# Reading a minibinder's interface with a fungal propeptide

The starting design is a 75-residue helical minibinder that lays its fourth helix against the target, a proteinase inhibitor propeptide from Sphaerosporella brunnea.

Target sequence: MKFPTLALALLAAAPSALATEKLYIVTFSNETPNSEVVAARDHLARNGCKITHEYTLIKGFAATCPEATMADYQVSAQSNKYKPTVEEDQVVTIWNGGSS

Starting design: GPPLPPFDPSILSEEERKVLEAGLKALEESPEAAKEVIREHLEIVKNIFKKVEGYKVGARIRHFMLLHLEVLAEQ

A model of the two together, with the target as the first chain:
Amino acid sequence: MKFPTLALALLAAAPSALATEKLYIVTFSNETPNSEVVAARDHLARNGCKITHEYTLIKGFAATCPEATMADYQVSAQSNKYKPTVEEDQVVTIWNGGSS
Amino acid sequence: GPPLPPFDPSILSEEERKVLEAGLKALEESPEAAKEVIREHLEIVKNIFKKVEGYKVGARIRHFMLLHLEVLAEQ
Repeated sequence: MKFPTLALALLAAAPSALATEKLYIVTFSNETPNSEVVAARDHLARNGCKITHEYTLIKGFAATCPEATMADYQVSAQSNKYKPTVEEDQVVTIWNGGSS
Repeated sequence: GPPLPPFDPSILSEEERKVLEAGLKALEESPEAAKEVIREHLEIVKNIFKKVEGYKVGARIRHFMLLHLEVLAEQ
């Protein structure tokens, strides 16, 4: 690392603080080979996701990911033969019926 | 097909809403904690699942419903 005694100390301190993490559900069709599901899980885990659950009755898993990681994955996955379905967290208000 | 309508919590009874809130809170701790809530309230959760099936619910509720299916498979 260079000497960040001026503005560059900010670069050394902060990159992880900008990551916004969300819960995602990543699922695949039943025709998807298990090796493809495992490859997707491992790719996301290597790139900053925490795999929180692997489903037993469907092909898929739950992961907490930086938004950027999931966005990059979805772009690269558009060319896959077996495309994932990605569901993301959204605000659900049990009390309050309509204000956004 | 057409986009699913956003989930409206008013379709749930007060009891169903309390169980859903407890389940989602437990899910913040672990999938296993959420499954315990489901086992304690199987019929209520089944009714919640049927009511939300036609709605866009987001990943947190979806995760809870998938765990419900896993609990049913244990029975």

At one end of helix 4, A59 makes a backbone hydrogen bond with target E88, and R62 forms a salt bridge with target E87. In the middle, H63 nestles among target L23, I25, H53, Y55 and A62, with L66 and L67 nearby. Further along, E70 hydrogen-bonds to target H53 and the backbone of target T56.

All structures and outcomes here are computed, and none has been checked by experiment. Each mutant is built on the current lead, the best design so far, and compared with it. Residues belong to the binder unless labelled as the target's.

## Helix 4 and the flank of helix 1

A59Y + E70Y is predicted to be strongly deleterious, and no reliable complex emerges. A59 fits against target L23, E88 and D89, where a tyrosine may be too bulky. At the other end of helix 4, E70 gives up its hydrogen-bonding carboxylate. Either change could be responsible.

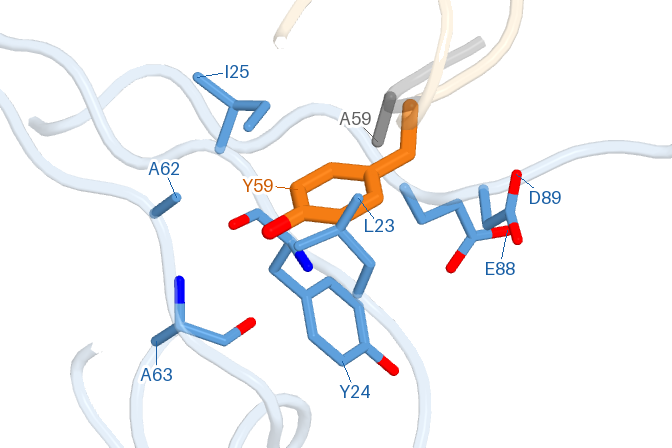
A59Y overlaid on the earlier pose near target L23, E88 and D89, with the old side chain gray, the new one orange and target residues blue. Here and below, any dashes link polar atoms that lie close in one sampled model; some don't hold up in repeat predictions, and the text doesn't count them.

R17D + E21R + L67N also underperforms badly in silico, with no convincing placement on the target. The charge reversals fall on helix 1, which only grazes target W95. L67N puts a polar amide where leucine rested on target H53, plausibly giving up a useful nonpolar contact.

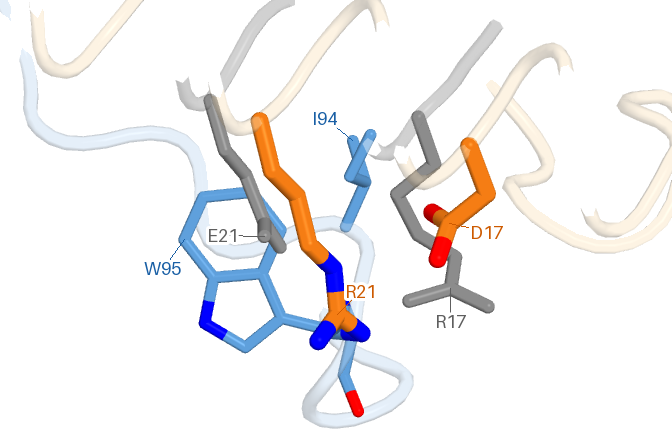
R17D and E21R beside target I94 and W95.

E14T + H68F is predicted to be beneficial and becomes the current lead. On helix 1, T14 touches target W95, where E14 had no lasting contact. R17 and K18 now lean on that tryptophan too, and E21 hydrogen-bonds to it. Position 68, on helix 4, has no steady target contact with either side chain, so any contribution from it is probably indirect.

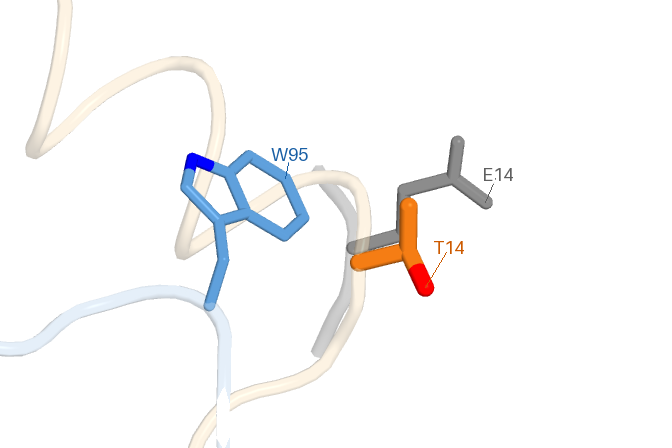
E14T next to target W95.

I61L + L66M, both on helix 4, falls far below the new lead in silico. M66 still meets target Y55 and I58, but L61 loses isoleucine's contact with target V92, and several helix 1 contacts with target I94 and W95 disappear. Both substitutions stay hydrophobic, which suggests that shape matters too.

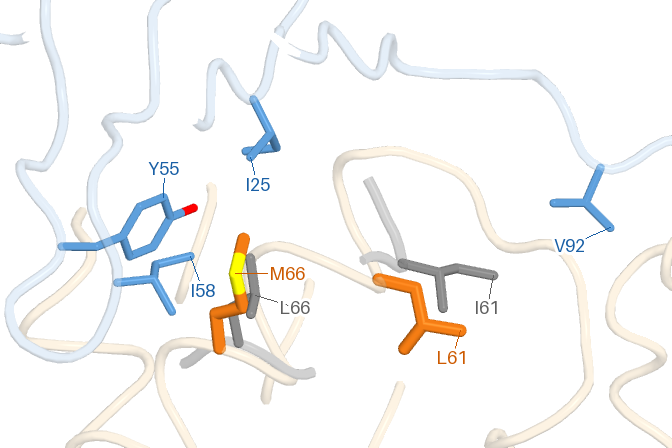
I61L and L66M with target I25, Y55, I58 and V92.

L66I + E70N is predicted to be highly deleterious, leaving the binding mode unresolved. Isoleucine branches closer to the backbone than leucine and may fit less well against target Y55 and I58. Asparagine, shorter than glutamate and uncharged, may not reach target H53 and T56.

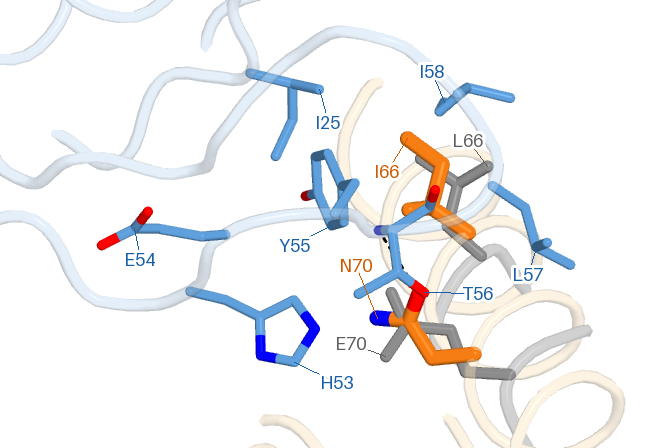
L66I and E70N near target H53, Y55, T56 and I58.

## The binder's loops and the target's C-terminal stretch

P2E + G54P underperforms in silico. Neither loop position has a steady target contact before or after, so contacts do not explain the drop. Exchanging glycine for proline restricts the backbone, which might strain the loop before helix 4.

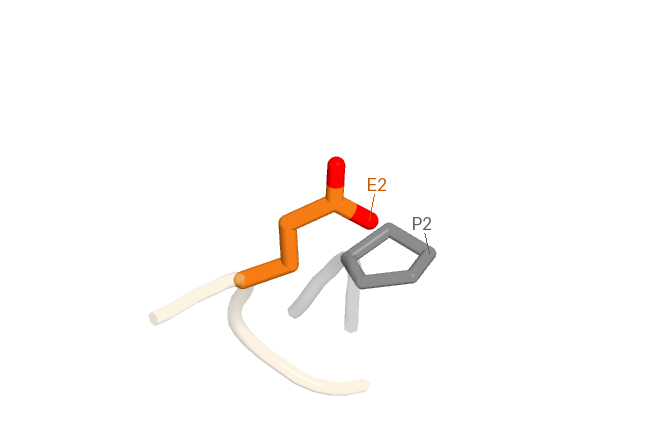
P2E with the old binder overlaid on the new pose and no target residue close enough to draw.

For R17M + R60Y + E70S, the prediction is strongly deleterious, with no dependable pose. In the lead, R17 lies against target I94 and W95, while R60 on helix 4 forms a salt bridge with target D89. Tyrosine cannot supply that charge, and serine is probably too short to replace E70's hydrogen bonds.

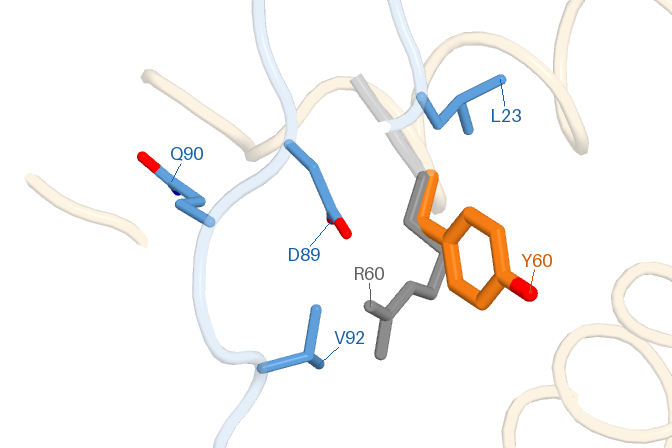
R60Y overlaid on the earlier pose near target L23, D89, Q90 and V92.

P9S + R17N is predicted to be neutral, and the lead stays. Loop residue 9 lets go of target T93 and I94, and residue 17 leaves target I94 and W95. K18 and E21 also lose target W95, and I61 loses target V92. Shedding all this at no clear cost suggests that this flank carries little of the interface.

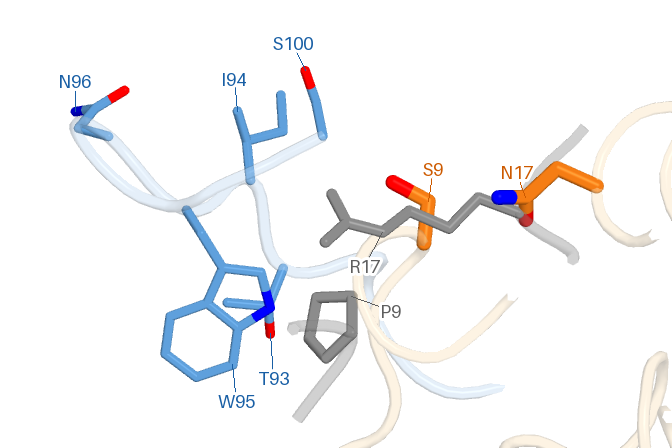
P9S and R17N alongside target T93, I94 and W95.

## Around target H53 and Y55

L66I + L67E underperforms by a wide margin in silico and yields no credible complex. These neighbouring leucines cover target Y55, I58 and H53. Reshaping one and charging the other may disrupt a shared nonpolar surface.

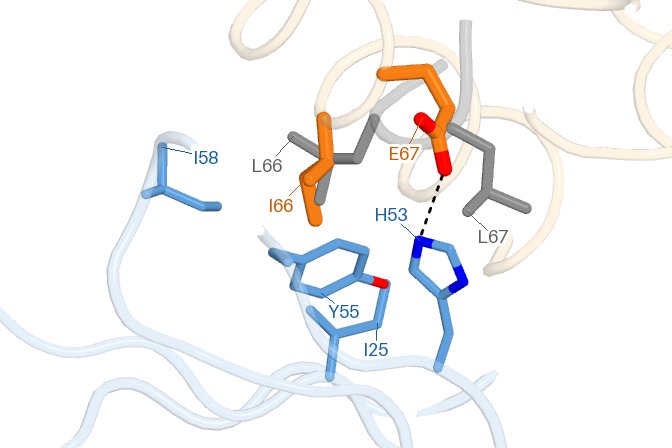
L66I and L67E facing target I25, H53, Y55 and I58.

L69N + E70V is predicted to be severely deleterious as well, and its position on the target is uncertain. L69, on helix 4, only brushes target L57. E70 seems the likelier cause, since a valine side chain cannot hydrogen-bond to target H53 or T56, though the pair is not separated.

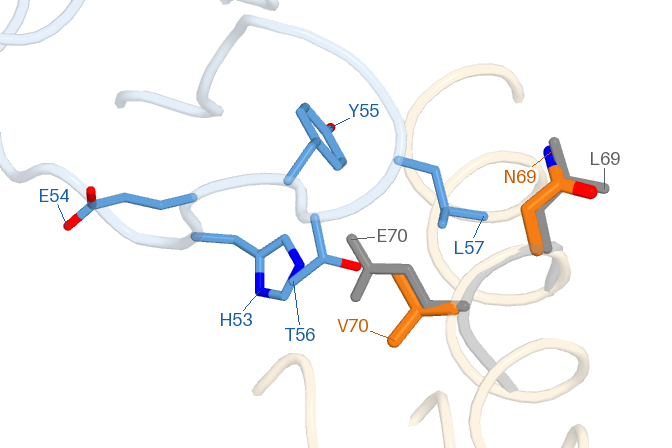
L69N and E70V overlaid on the earlier pose near target H53, Y55, T56 and L57.

I61L + L67V underperforms in silico, though less drastically. L61 hardly reaches target V92, and the shorter V67 only skims target H53. The binder shifts, bringing R62 onto target I25 while several helix 1 contacts fall away. Valine may preserve enough nonpolar character to dock, yet lack leucine's reach.

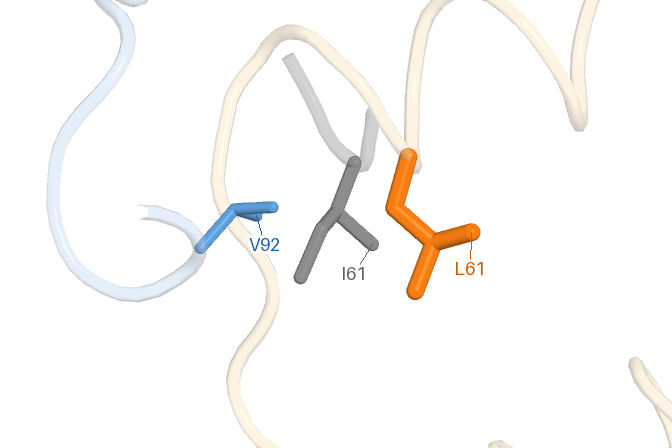
I61L beside target V92.

H63E + L66I is predicted to be very deleterious, with no trustworthy docking. H63 hydrogen-bonds to target Y55 in a partly hydrophobic pocket that includes target L23 and I25. A carboxylate is probably costly to bury there, and the altered branching at 66 may add to the problem.

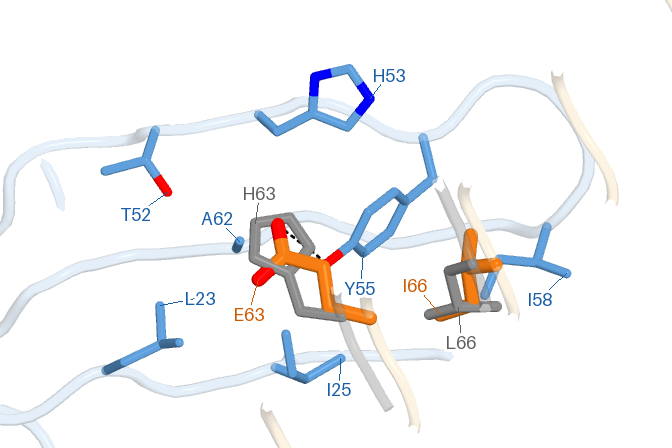
H63E and L66I among target L23, I25, H53, Y55 and I58.

K56T + L67Y lags far behind the lead in silico and finds no well-defined pose. K56, in the loop before helix 4, makes only a glancing contact with target Q90 in the lead. Suspicion therefore leans toward Y67, whose ring may not fit where leucine met target H53.

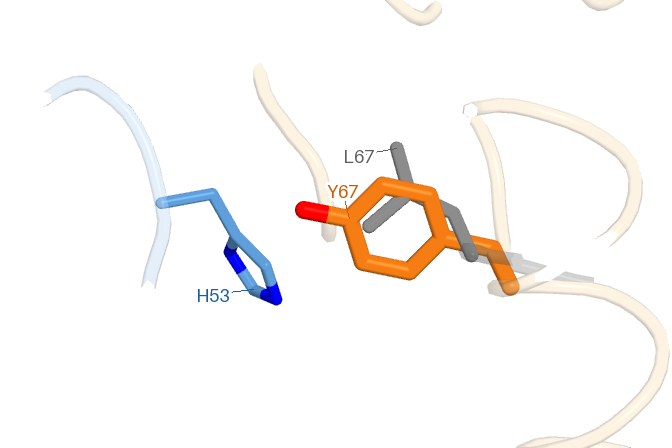
L67Y beside target H53.

E21M + R60Q + L67S is predicted to be heavily deleterious, again without a settled complex. Methionine cannot reproduce E21's hydrogen bond to target W95, glutamine lacks the charge for R60's salt bridge with target D89, and serine offers little surface to target H53. Their individual costs are unknown.

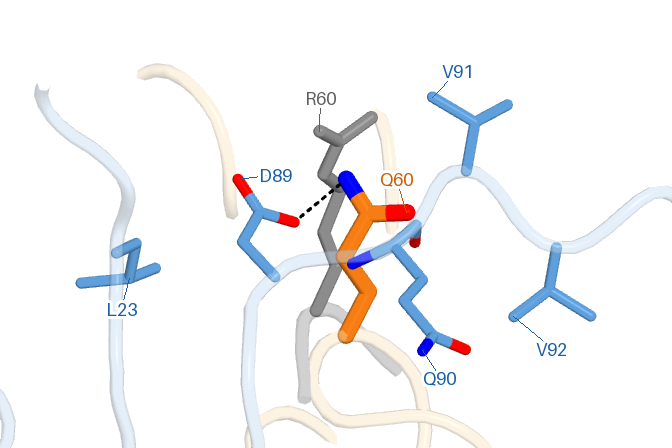
R60Q near target L23, D89, Q90 and V92.

R17Y + L67F also underperforms sharply in silico, and no reliable pose is found. Aromatic rings replace the arginine on target I94 and W95 and the leucine on target H53. Position 17 accepted asparagine earlier, so F67 is the stronger suspect, although a bulky Y17 could cause trouble of its own.

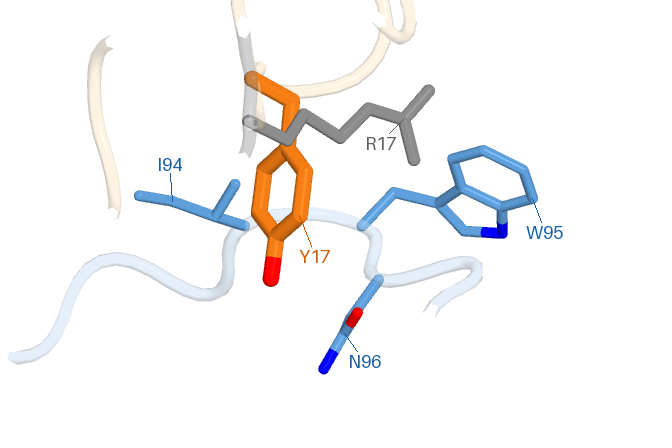
R17Y near target I94, W95 and N96.

## The helical bundle and its binding face

R39K + V45T outperforms the lead in silico and takes its place, with T14 and F68 retained. Position 39 on helix 2 stays positive, and position 45 on helix 3 gains a hydroxyl at similar size. Neither has a steady target contact in either design, so the gain has no direct explanation at the interface.

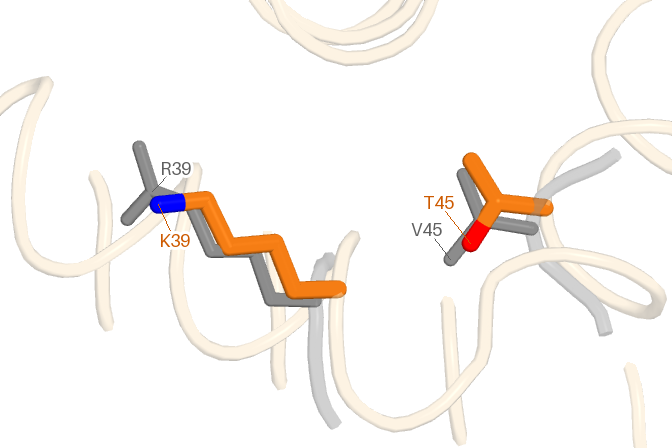
R39K and V45T, with no target residue close enough to draw.

K35A + L66Y + L69F is predicted to be strongly deleterious. On helix 2, position 35 loses its faint touch on target H53, while F69, like leucine, only grazes target L57. Y66 keeps target Y55 and I58 and adds target I25 and T27, and new hydrogen bonds join V57 to target E87 and E70 to target T56. However, packing is lost between P31 and target H53, H63 and target L23, and E70 and target T56. The larger ring may gain its contacts by unseating its neighbours.

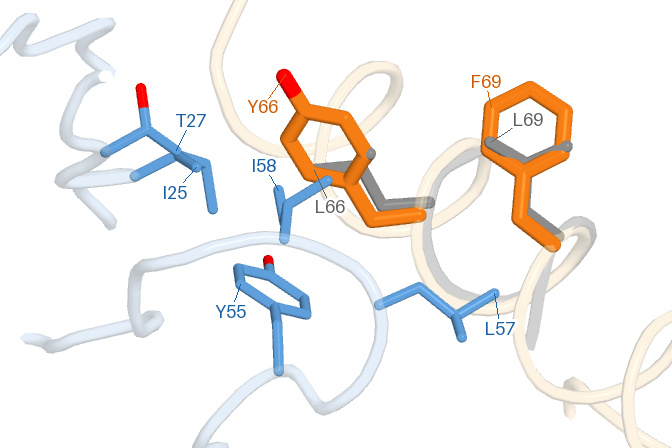
L66Y and L69F with target I25, T27, Y55, L57 and I58.

R62T + H63E underperforms greatly in silico. T62 reaches target E87 with a hydrogen bond in place of the salt bridge. E63 keeps target I25 and the hydrogen bond to target Y55 but loses target L23, H53 and A62, and E70 slips off target Y55. Hydrogen bonds alone apparently cannot replace arginine's charge and histidine's fit together.

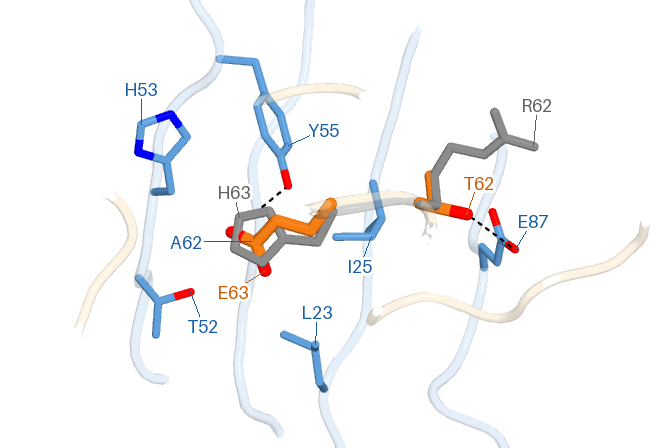
R62T and H63E near target L23, I25, H53, Y55 and E87.

S10K + L20Y + M65K is predicted to be beneficial and becomes the lead. Loop position 10 and helix 4 position 65 have no steady target contact before or after, and Y20 on helix 1 gives up leucine's contact with target I94. P9 and R17 also leave target I94, and E21 loses its hydrogen bond to target W95, while E70 gains packing on target L57. The added lysines might complement the target's acidic residues from a distance, but no substitution can be credited alone.

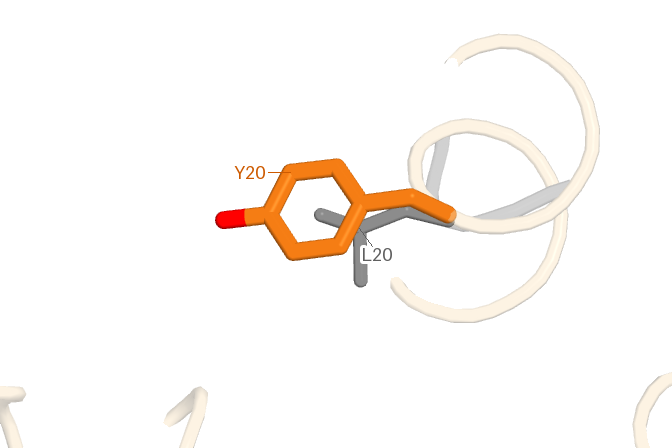
L20Y with the old binder overlaid on the new pose and no target residue close enough to draw.

## What this target wants

That last mutant is the best design overall. It carries S10K + E14T + L20Y + R39K + V45T + M65K + H68F and far outperforms the start in silico, with a confidently predicted interface.

Final design: GPPLPPFDPKILSTEERKVYEAGLKALEESPEAAKEVIKEHLEITKNIFKKVEGYKVGARIRHFKLLFLEVLAEQ

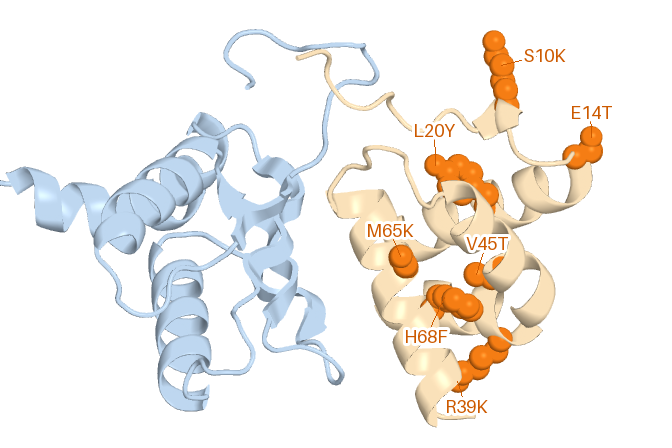
The final complex, with the target pale blue, the binder pale orange and side chains that differ from the start shown as orange spheres.

The predictions favor keeping the binding face of helix 4 intact and varying positions around it, although substitutions were always tested in groups. That face has a small A59 bonded to the backbone of target E88, and positive R60 and R62 paired with target D89 and E87. H63 fills the pocket beside target Y55. Leucine is preferred at 66, against target I25, Y55 and I58, and at 67, against target H53. E70 supplies a long hydrogen-bond acceptor for target H53 and T56. P31 and A73 round out the contact at target H53 and L57.

The models favor avoiding an acid at 63, aromatic rings at 59, 66 or 67, polar or shorter side chains at 67, and any of the tested replacements for E70. Contacts with target I94 and W95 appear negotiable and do not seem worth pursuing at the expense of helix 4.